# Swaps in a minibinder against a phage tail terminator protein

The target is a phage tail terminator family protein from Megamonas.

Target sequence: MVDVNGQDIIKGIIKALNNEFGKNYTYYINDIPQGFEEPSFYVRLLDSNFNLICANRYLRKNIFIIRYFPKSELEPQQEINAILDRLYPTLEYIYMGKDLIRGTNMEANIVDNILHLQIHYDFFVIRPIQRGPLMQKLIQKQKVK

Starting binder: NEEEQQEKMEEHMEELMEKVKELKEEGGMSREEQYRRVSRIVKAAKEKVAEDGLDVKEFLERSKEWRKKNVYN

Backbone model:
Amino acid sequence: MVDVNGQDIIKGIIKALNNEFGKNYTYYINDIPQGFEEPSFYVRLLDSNFNLICANRYLRKNIFIIRYFPKSELEPQQEINAILDRLYPTLEYIYMGKDLIRGTNMEANIVDNILHLQIHYDFFVIRPIQRGPLMQKLIQKQKVK
Amino acid sequence: NEEEQQEKMEEHMEELMEKVKELKEEGGMSREEQYRRVSRIVKAAKEKVAEDGLDVKEFLERSKEWRKKNVYN
């Protein structure tokens, strides 16, 4: 059963961000506590689905939003642009547990001096097949091949 | 003159403080929406301070210190 990978993706994102940006930035997950700090990153799962593709192969799609809150109020756009240029390569590959997973469909926009980056981390899942007598016979022939 | 500039700076500070207090009193907003609306207020105030030829950096630093004590805590 594959049932924990959403949290592994968030951990992977945070680890990747921490490795690139370090201790001079604050990292929030899901909630922003009292005492909000800048500069900071915010990470949340935006959407997830689980769709059968064929037989027992499923596609689990995960859309994350990463927000960046700049420190500069004088020239926030310059700071945001520099951060964004570093974000693309930083998030291209992250670890989901021991597995390397690729970030795709990265879309960025800036609203009220907040950078919003949407990114997909999708992966395939194989589930056991529930078999009737005839189907069990067919699967056994496939295994021998 | 310096005295007139100080009076204008205090007026801008007071205006910003009033707008932020009004926003905080509305309630019912997510932390992100609150941040977004505060950012709009700060941007507008920054532009007015610049139009008056005042020290924008000083204004932003003073207002940020006030905001950290009164909005984010």
């Amino acid at each position: 059963m594959v049932d924990v990978n959403g949290q592994d993706i968030i951990k992977g994102i945070i680890k990747a961000l921490n490795n690139e940006f370090g201790k001079n930035y604050t990292y929030y997950i899901n909630d922003i506590p009292q005492g909000f700090e800048e500069p900071s990153f915010y990470v949340r799962l935006l959407d997830s689905n689980f769709n059968l593709i064929c037989a027992n192969r499923y596609l689990r799609k995960n859309i994350f939003i990463i927000r960046y809150f700049p420190k500069s109020e004088l020239e926030p756009q310059q700071e945001i642009n520099a951060i964004l240029d570093r974000l693309y390569p930083t998030l291209e590959y992250i670890y989901m547990g021991k597995d390397l997973i690729r970030g795709t469909n990265m879309e960025a926009n800036i609203v009220d001096n907040i950078l919003h980056l949407q990114i997909h981390y999708d992966f395939f899942v194989i589930r056991p097949i529930q078999r009737g007598p005839l189907m069990q016979k067919l699967i056994q022939k496939q295994k021998v091949k | 003159n310096e005295e007139e500039q100080q009076e204008k700076m205090e007026e801008h500070m007071e205006e910003l403080m009033e707008k932020v207090k009004e926003l905080k009193e509305e309630g019912g907003m997510s932390r992100e929406e609150q941040y977004r609306r505060v950012s709009r207020i700060v941007k507008a105030a920054k532009e007015k301070v610049a139009e008056d030829g005042l020290d924008v950096k000083e204004f932003l630093e003073r207002s940020k210190e006030w905001r950290k004590k009164n909005v984010y805590n």

All structures and binding changes here are predicted, not measured.

## L to Y at position 60, N to Q at position 73

What do two larger side chains do to the starting template? The mutant is predicted to bind far worse. In the template, L60 on helix 3 rests against target E73 and L74, while terminal N73 grazes target Q34. The mutant cannot be placed reliably, and neither swap can be singled out.

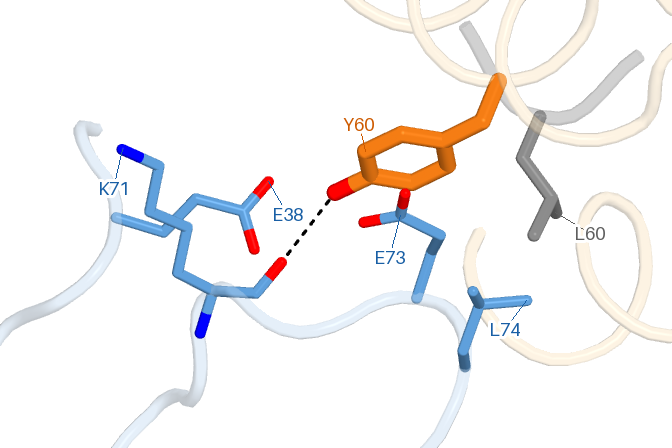
L to Y at position 60 near target E38, K71, E73 and L74, with the old side chain gray, the new one orange and target residues blue. The close-ups each come from a single predicted structure, whose polar contacts are dashed; only those that persist from model to model count as bonds in the text.

## K to W at position 64, R to L at position 67

Can hydrophobic residues replace two charges on helix 3? Predicted affinity falls sharply. Binder K64 forms a salt bridge with target E38 and hydrogen-bonds to the target's K71 backbone, while binder R67 pairs with target E73. Neither new side chain can do this, which may explain why no convincing complex emerges.

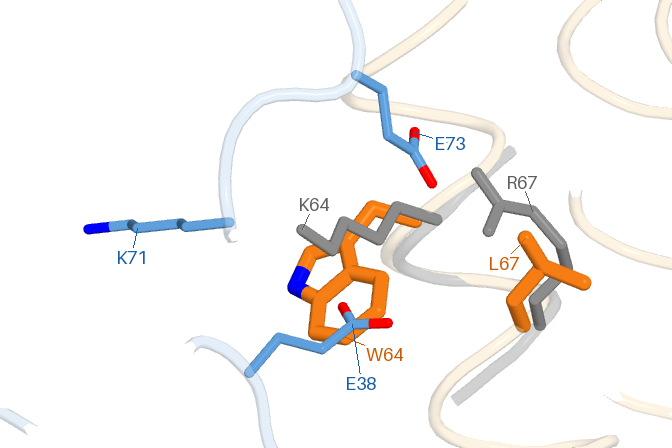
K to W at position 64 and R to L at position 67, overlaid on the template's pose by target E38, K71 and E73.

## E to W at position 32, L to F at position 60

How do two aromatic rings fare? They are predicted to diminish binding. Tryptophan cannot keep the salt bridge from E32, on helix 2, to target R67, and phenylalanine adds bulk beside target L74. Either could matter, but the mutant's placement is uncertain.

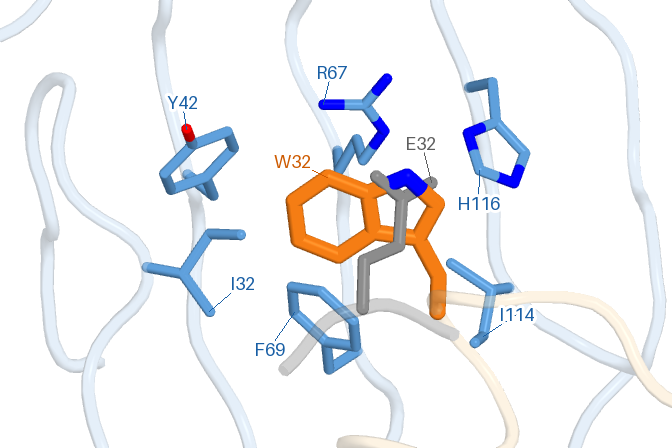
E to W at position 32, with target residues including I32, Y42 and R67.

## R to E at position 36, N to D at position 73

What follows from adding two acids? Predicted affinity is about the same, so the template stays. Binder R36 pairs with target D112 but lies near the positive target R67; E36 touches target I114 instead. Losing both an attraction and a repulsion may even out. Binder D73 makes no lasting contact.

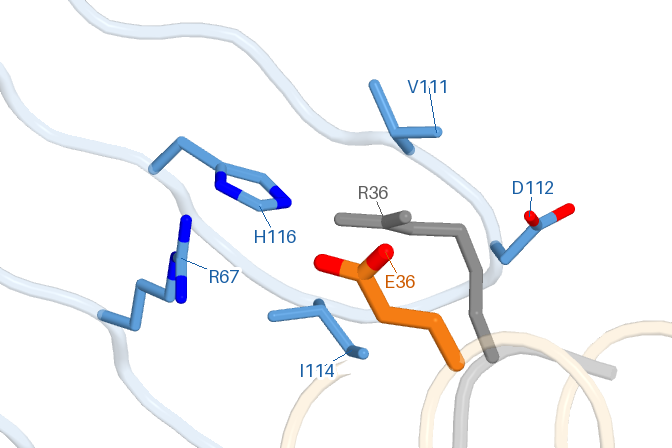
R to E at position 36, with target residues including R67, D112 and I114.

## M to I at position 9, Q to L at position 34

Do branched hydrophobic residues in helices 1 and 2 matter? This mutant is predicted to bind better and becomes the template. Neither position steadily touches the target, before or after. Elsewhere, binder R31 gains a hydrogen bond to the target's G35 backbone, and binder Y35 and K46 meet target E38 and L74 respectively, suggesting an indirect effect.

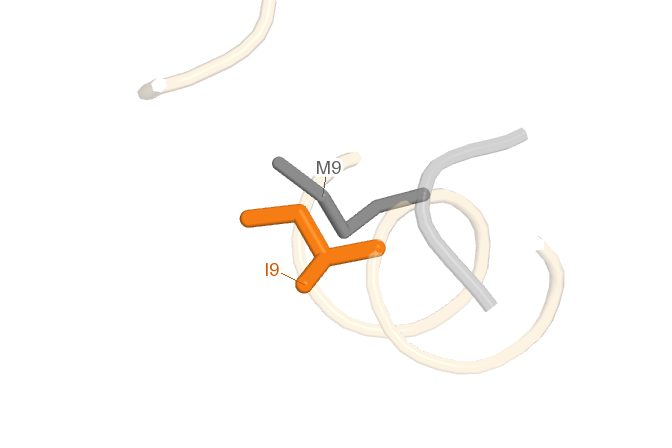
M to I at position 9, with no target residue close enough to draw.

## K to Q at position 21, D to N at position 55

What if two charges become neutral amides? Predicted affinity rises greatly, and both swaps join the template. These sites, in helix 1 and a loop, make no steady target contact. However, binder Y35 moves from target E38 to I32, binder R36 settles against target R67, and binder R31 loses its bond to target G35. The hydrophobic contact with I32 may help, though how the swaps produce it is unclear.

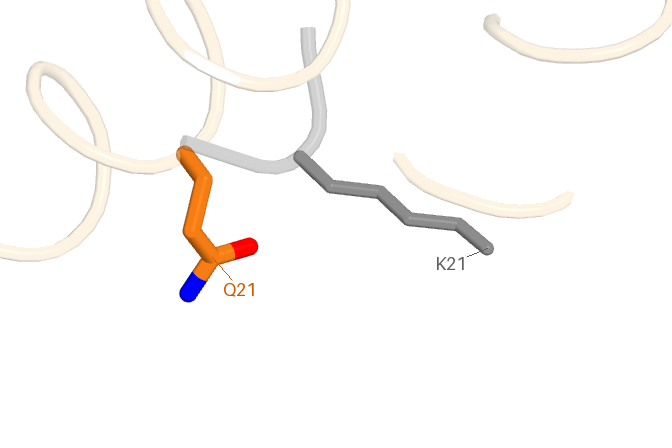
K to Q at position 21, with no target residue within drawing range.

## R to D at position 40, Y to L at position 72

How does a charge reversal combine with a smaller loop residue? The mutant is predicted to bind much worse. Binder R40 lies against target D112, so D40 sets acid beside acid, a likely source of repulsion. Binder L72 still touches target F36 and keeps the backbone hydrogen bond to G35, but loses the one to F36. Binder Y35 also leaves target I32.

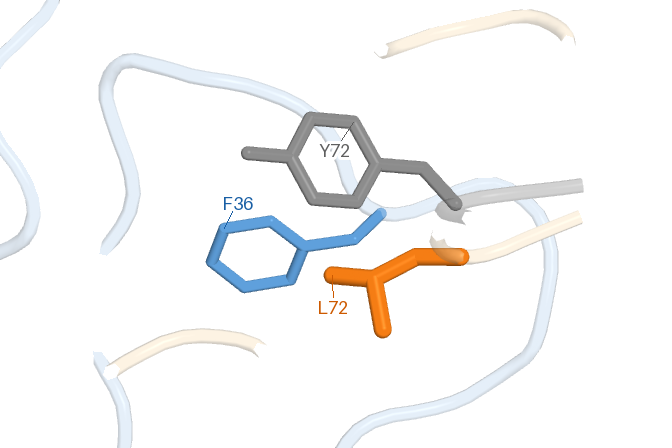
Y to L at position 72, beside target F36.

## N to S at position 1

Does the binder's first residue make a difference? Serine is predicted to boost binding and is carried forward. Neither side chain steadily contacts the target, and binder N73 loses a backbone hydrogen bond to target Q34, so the contacts do not explain the gain.

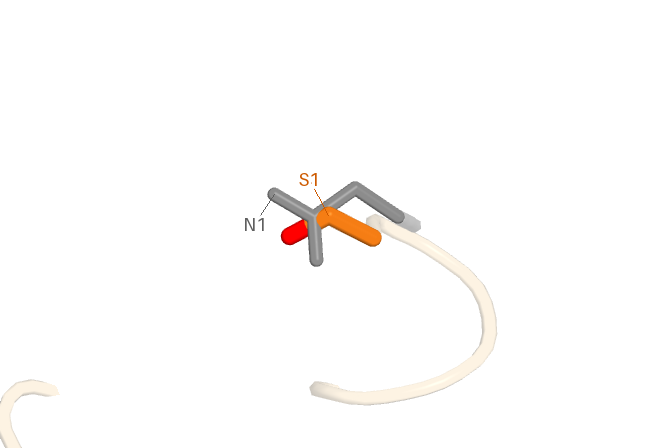
N to S at position 1, with no target residue near enough to show.

## E to K at position 2

What about reversing a charge at the start of helix 1? Predicted affinity is essentially unchanged, and the template keeps E2. This fits a position where neither residue engages the target.

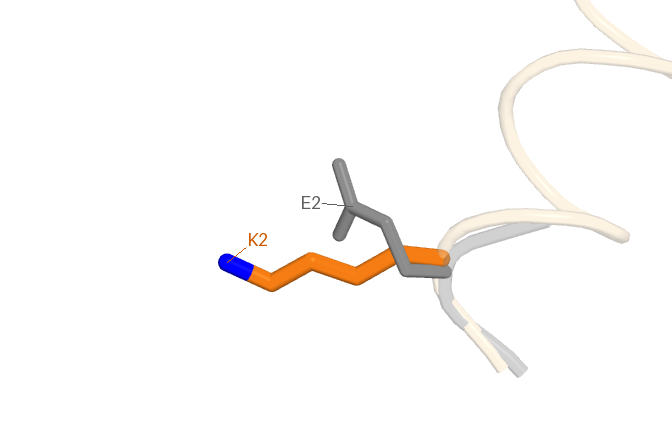
E to K at position 2, with no target residue in range.

## L to P at position 60

What does proline do in helix 3? It is predicted to diminish binding severely. Proline lacks leucine's reach toward target E73 and L74, and it cannot donate a helical backbone hydrogen bond. Either could explain why the mutant finds no dependable placement.

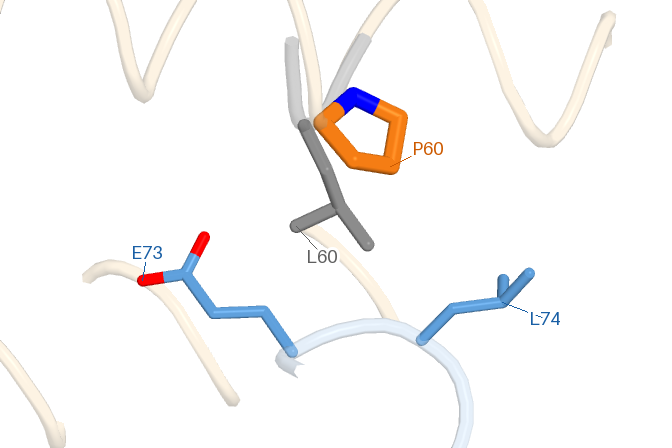
L to P at position 60, overlaid on the template's pose beside target E73 and L74.

## E to K at positions 58 and 65

Can two glutamates on helix 3 become lysines? Predicted affinity falls steeply. Neither glutamate steadily touches the target, and the mutant's docking is uncertain, so contacts offer no explanation. The swaps might upset the binder's own charge balance.

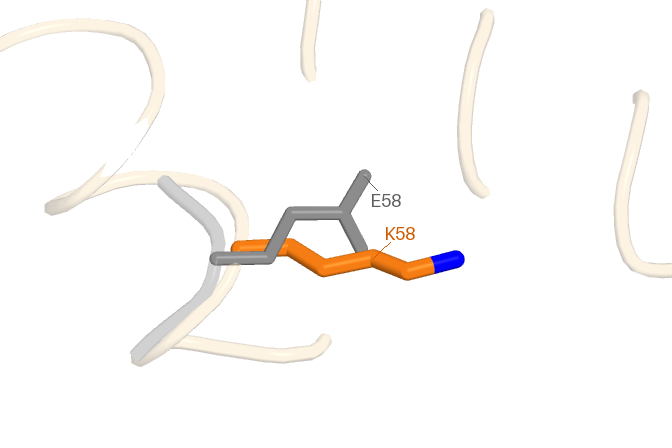
E to K at position 58, overlaid on the template's pose, with no target residue close enough to draw.

## K to D at position 43

How does a short acid serve here on helix 2? The mutant is predicted to bind far worse. Binder K43 lies along target D112 and N113, whereas D43 only hydrogen-bonds to N113 and may be repelled by D112. Further along the helix, binder E32 loses its salt bridge to target R67, and binder Y35 loses target I32.

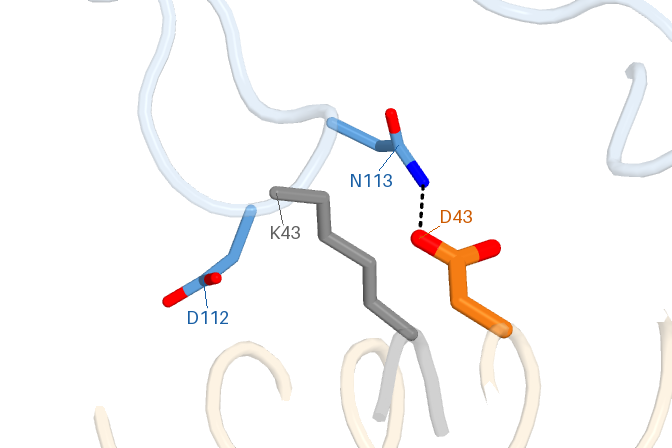
K to D at position 43, by target D112 and N113.

## L to N at position 60, R to H at position 67

Do an amide and an imidazole suit helix 3? A large fall in affinity is predicted, with no trustworthy bound arrangement. Asparagine lacks the hydrophobic surface that leucine offers target L74, and the shorter, mostly neutral histidine is unlikely to keep the salt bridge to target E73. Their effects cannot be separated.

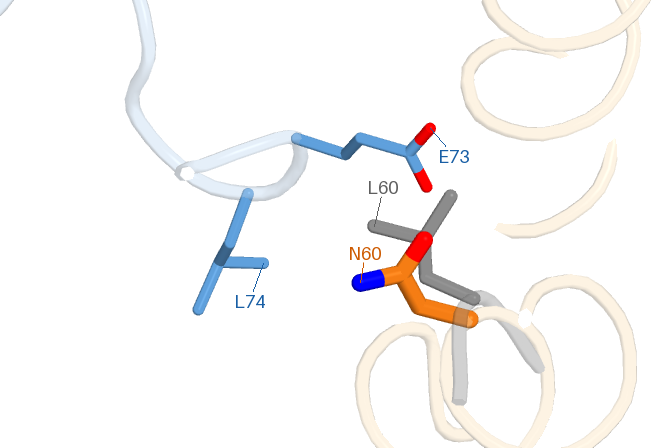
L to N at position 60, overlaid on the template's pose near target E73 and L74.

## Y to Q at position 35

Can glutamine stand in for the ring on helix 2? This swap is predicted to diminish binding greatly. Binder Y35 nestles against target I32 and F36, while Q35 merely brushes target R67. The binder shifts, and its S39 loses a hydrogen bond to the target's D112 backbone, suggesting that the ring anchors the helix.

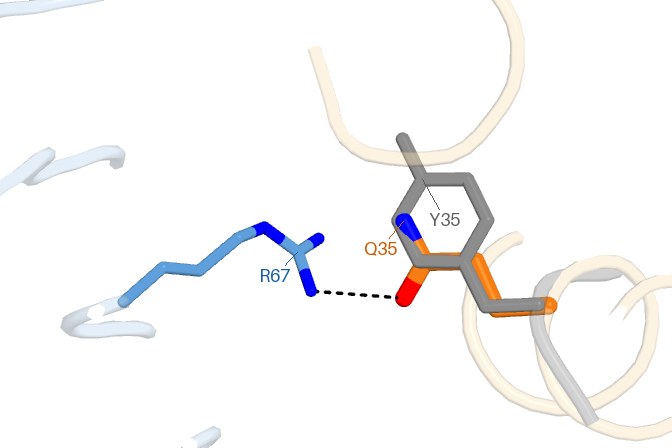
Y to Q at position 35 near target R67, with the old binder overlaid on the new pose.

## R to M at position 31

What if a long, charged side chain on helix 2 becomes nonpolar? The mutant is predicted to bind much worse. Binder R31 lies against target I32 and P33 and hydrogen-bonds to their backbone. M31 touches target I32, Q34 and F36 without those bonds, and binder Y35 slides from target I32 to F69 and I114. Nonpolar contact alone seems insufficient here.

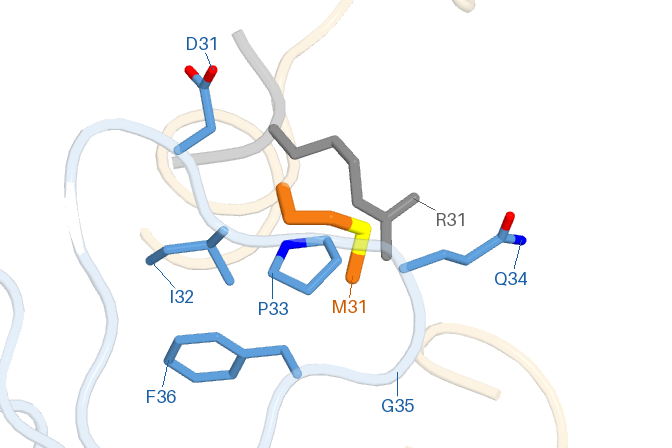
R to M at position 31, beside the target stretch from D31 to F36.

## R to D at position 40, Y to L at position 72, with S1 present

How does this pair fare on the current template? Predicted affinity again falls sharply, now without a reliable complex. Aspartate cannot keep the salt bridge from binder R40 to target D112, and leucine removes the ring beside target F36. Since the swaps only appear together, their shares are unknown.

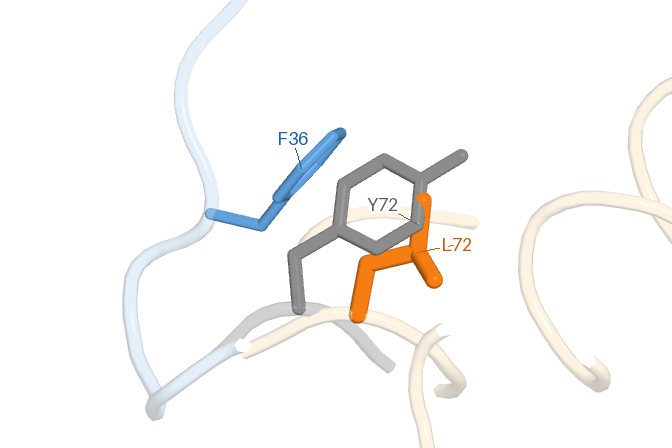
Y to L at position 72, next to target F36.

## The resulting binder and what the target favors

The best design carries N to S at position 1, M to I at position 9, K to Q at position 21, Q to L at position 34 and D to N at position 55. It is predicted to bind far better than the start, with a confidently modelled interface.

Final binder: SEEEQQEKIEEHMEELMEKVQELKEEGGMSREELYRRVSRIVKAAKEKVAEDGLNVKEFLERSKEWRKKNVYN

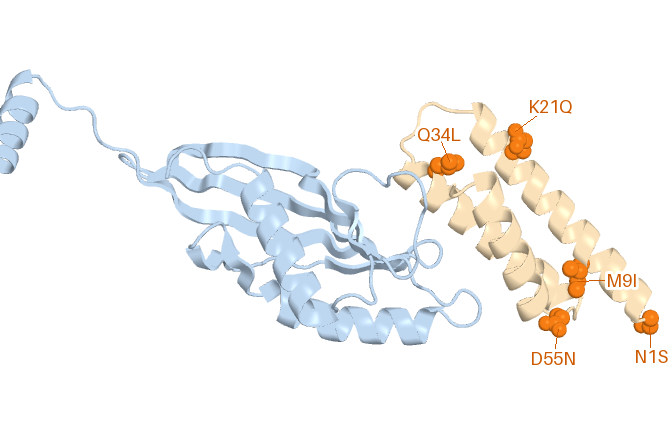
The final complex, with the target pale blue, the binder pale orange and side chains that differ from the start as orange spheres.

On binder helix 2, the predictions favor arginine at 31 to hydrogen-bond with the target's backbone and an aromatic ring at 35 against target I32 and F36. They also favor lysine at 43 and, judging from paired swaps, arginine at 40 near target D112 and an acid at 32 facing target R67. Position 36 appears more tolerant.

On helix 3, they favor leucine at 60 against target E73 and L74. Paired swaps also support positive residues at 64 and 67, opposite target E38 and E73. Binder K46 and Y72 add hydrogen bonds to the target's backbone.

The predictions disfavor acids at 40 or 43, proline at 60, and lysines at both 58 and 65. Every predicted gain comes from positions without steady target contact, so they favor keeping the interface side chains while refining the scaffold around them.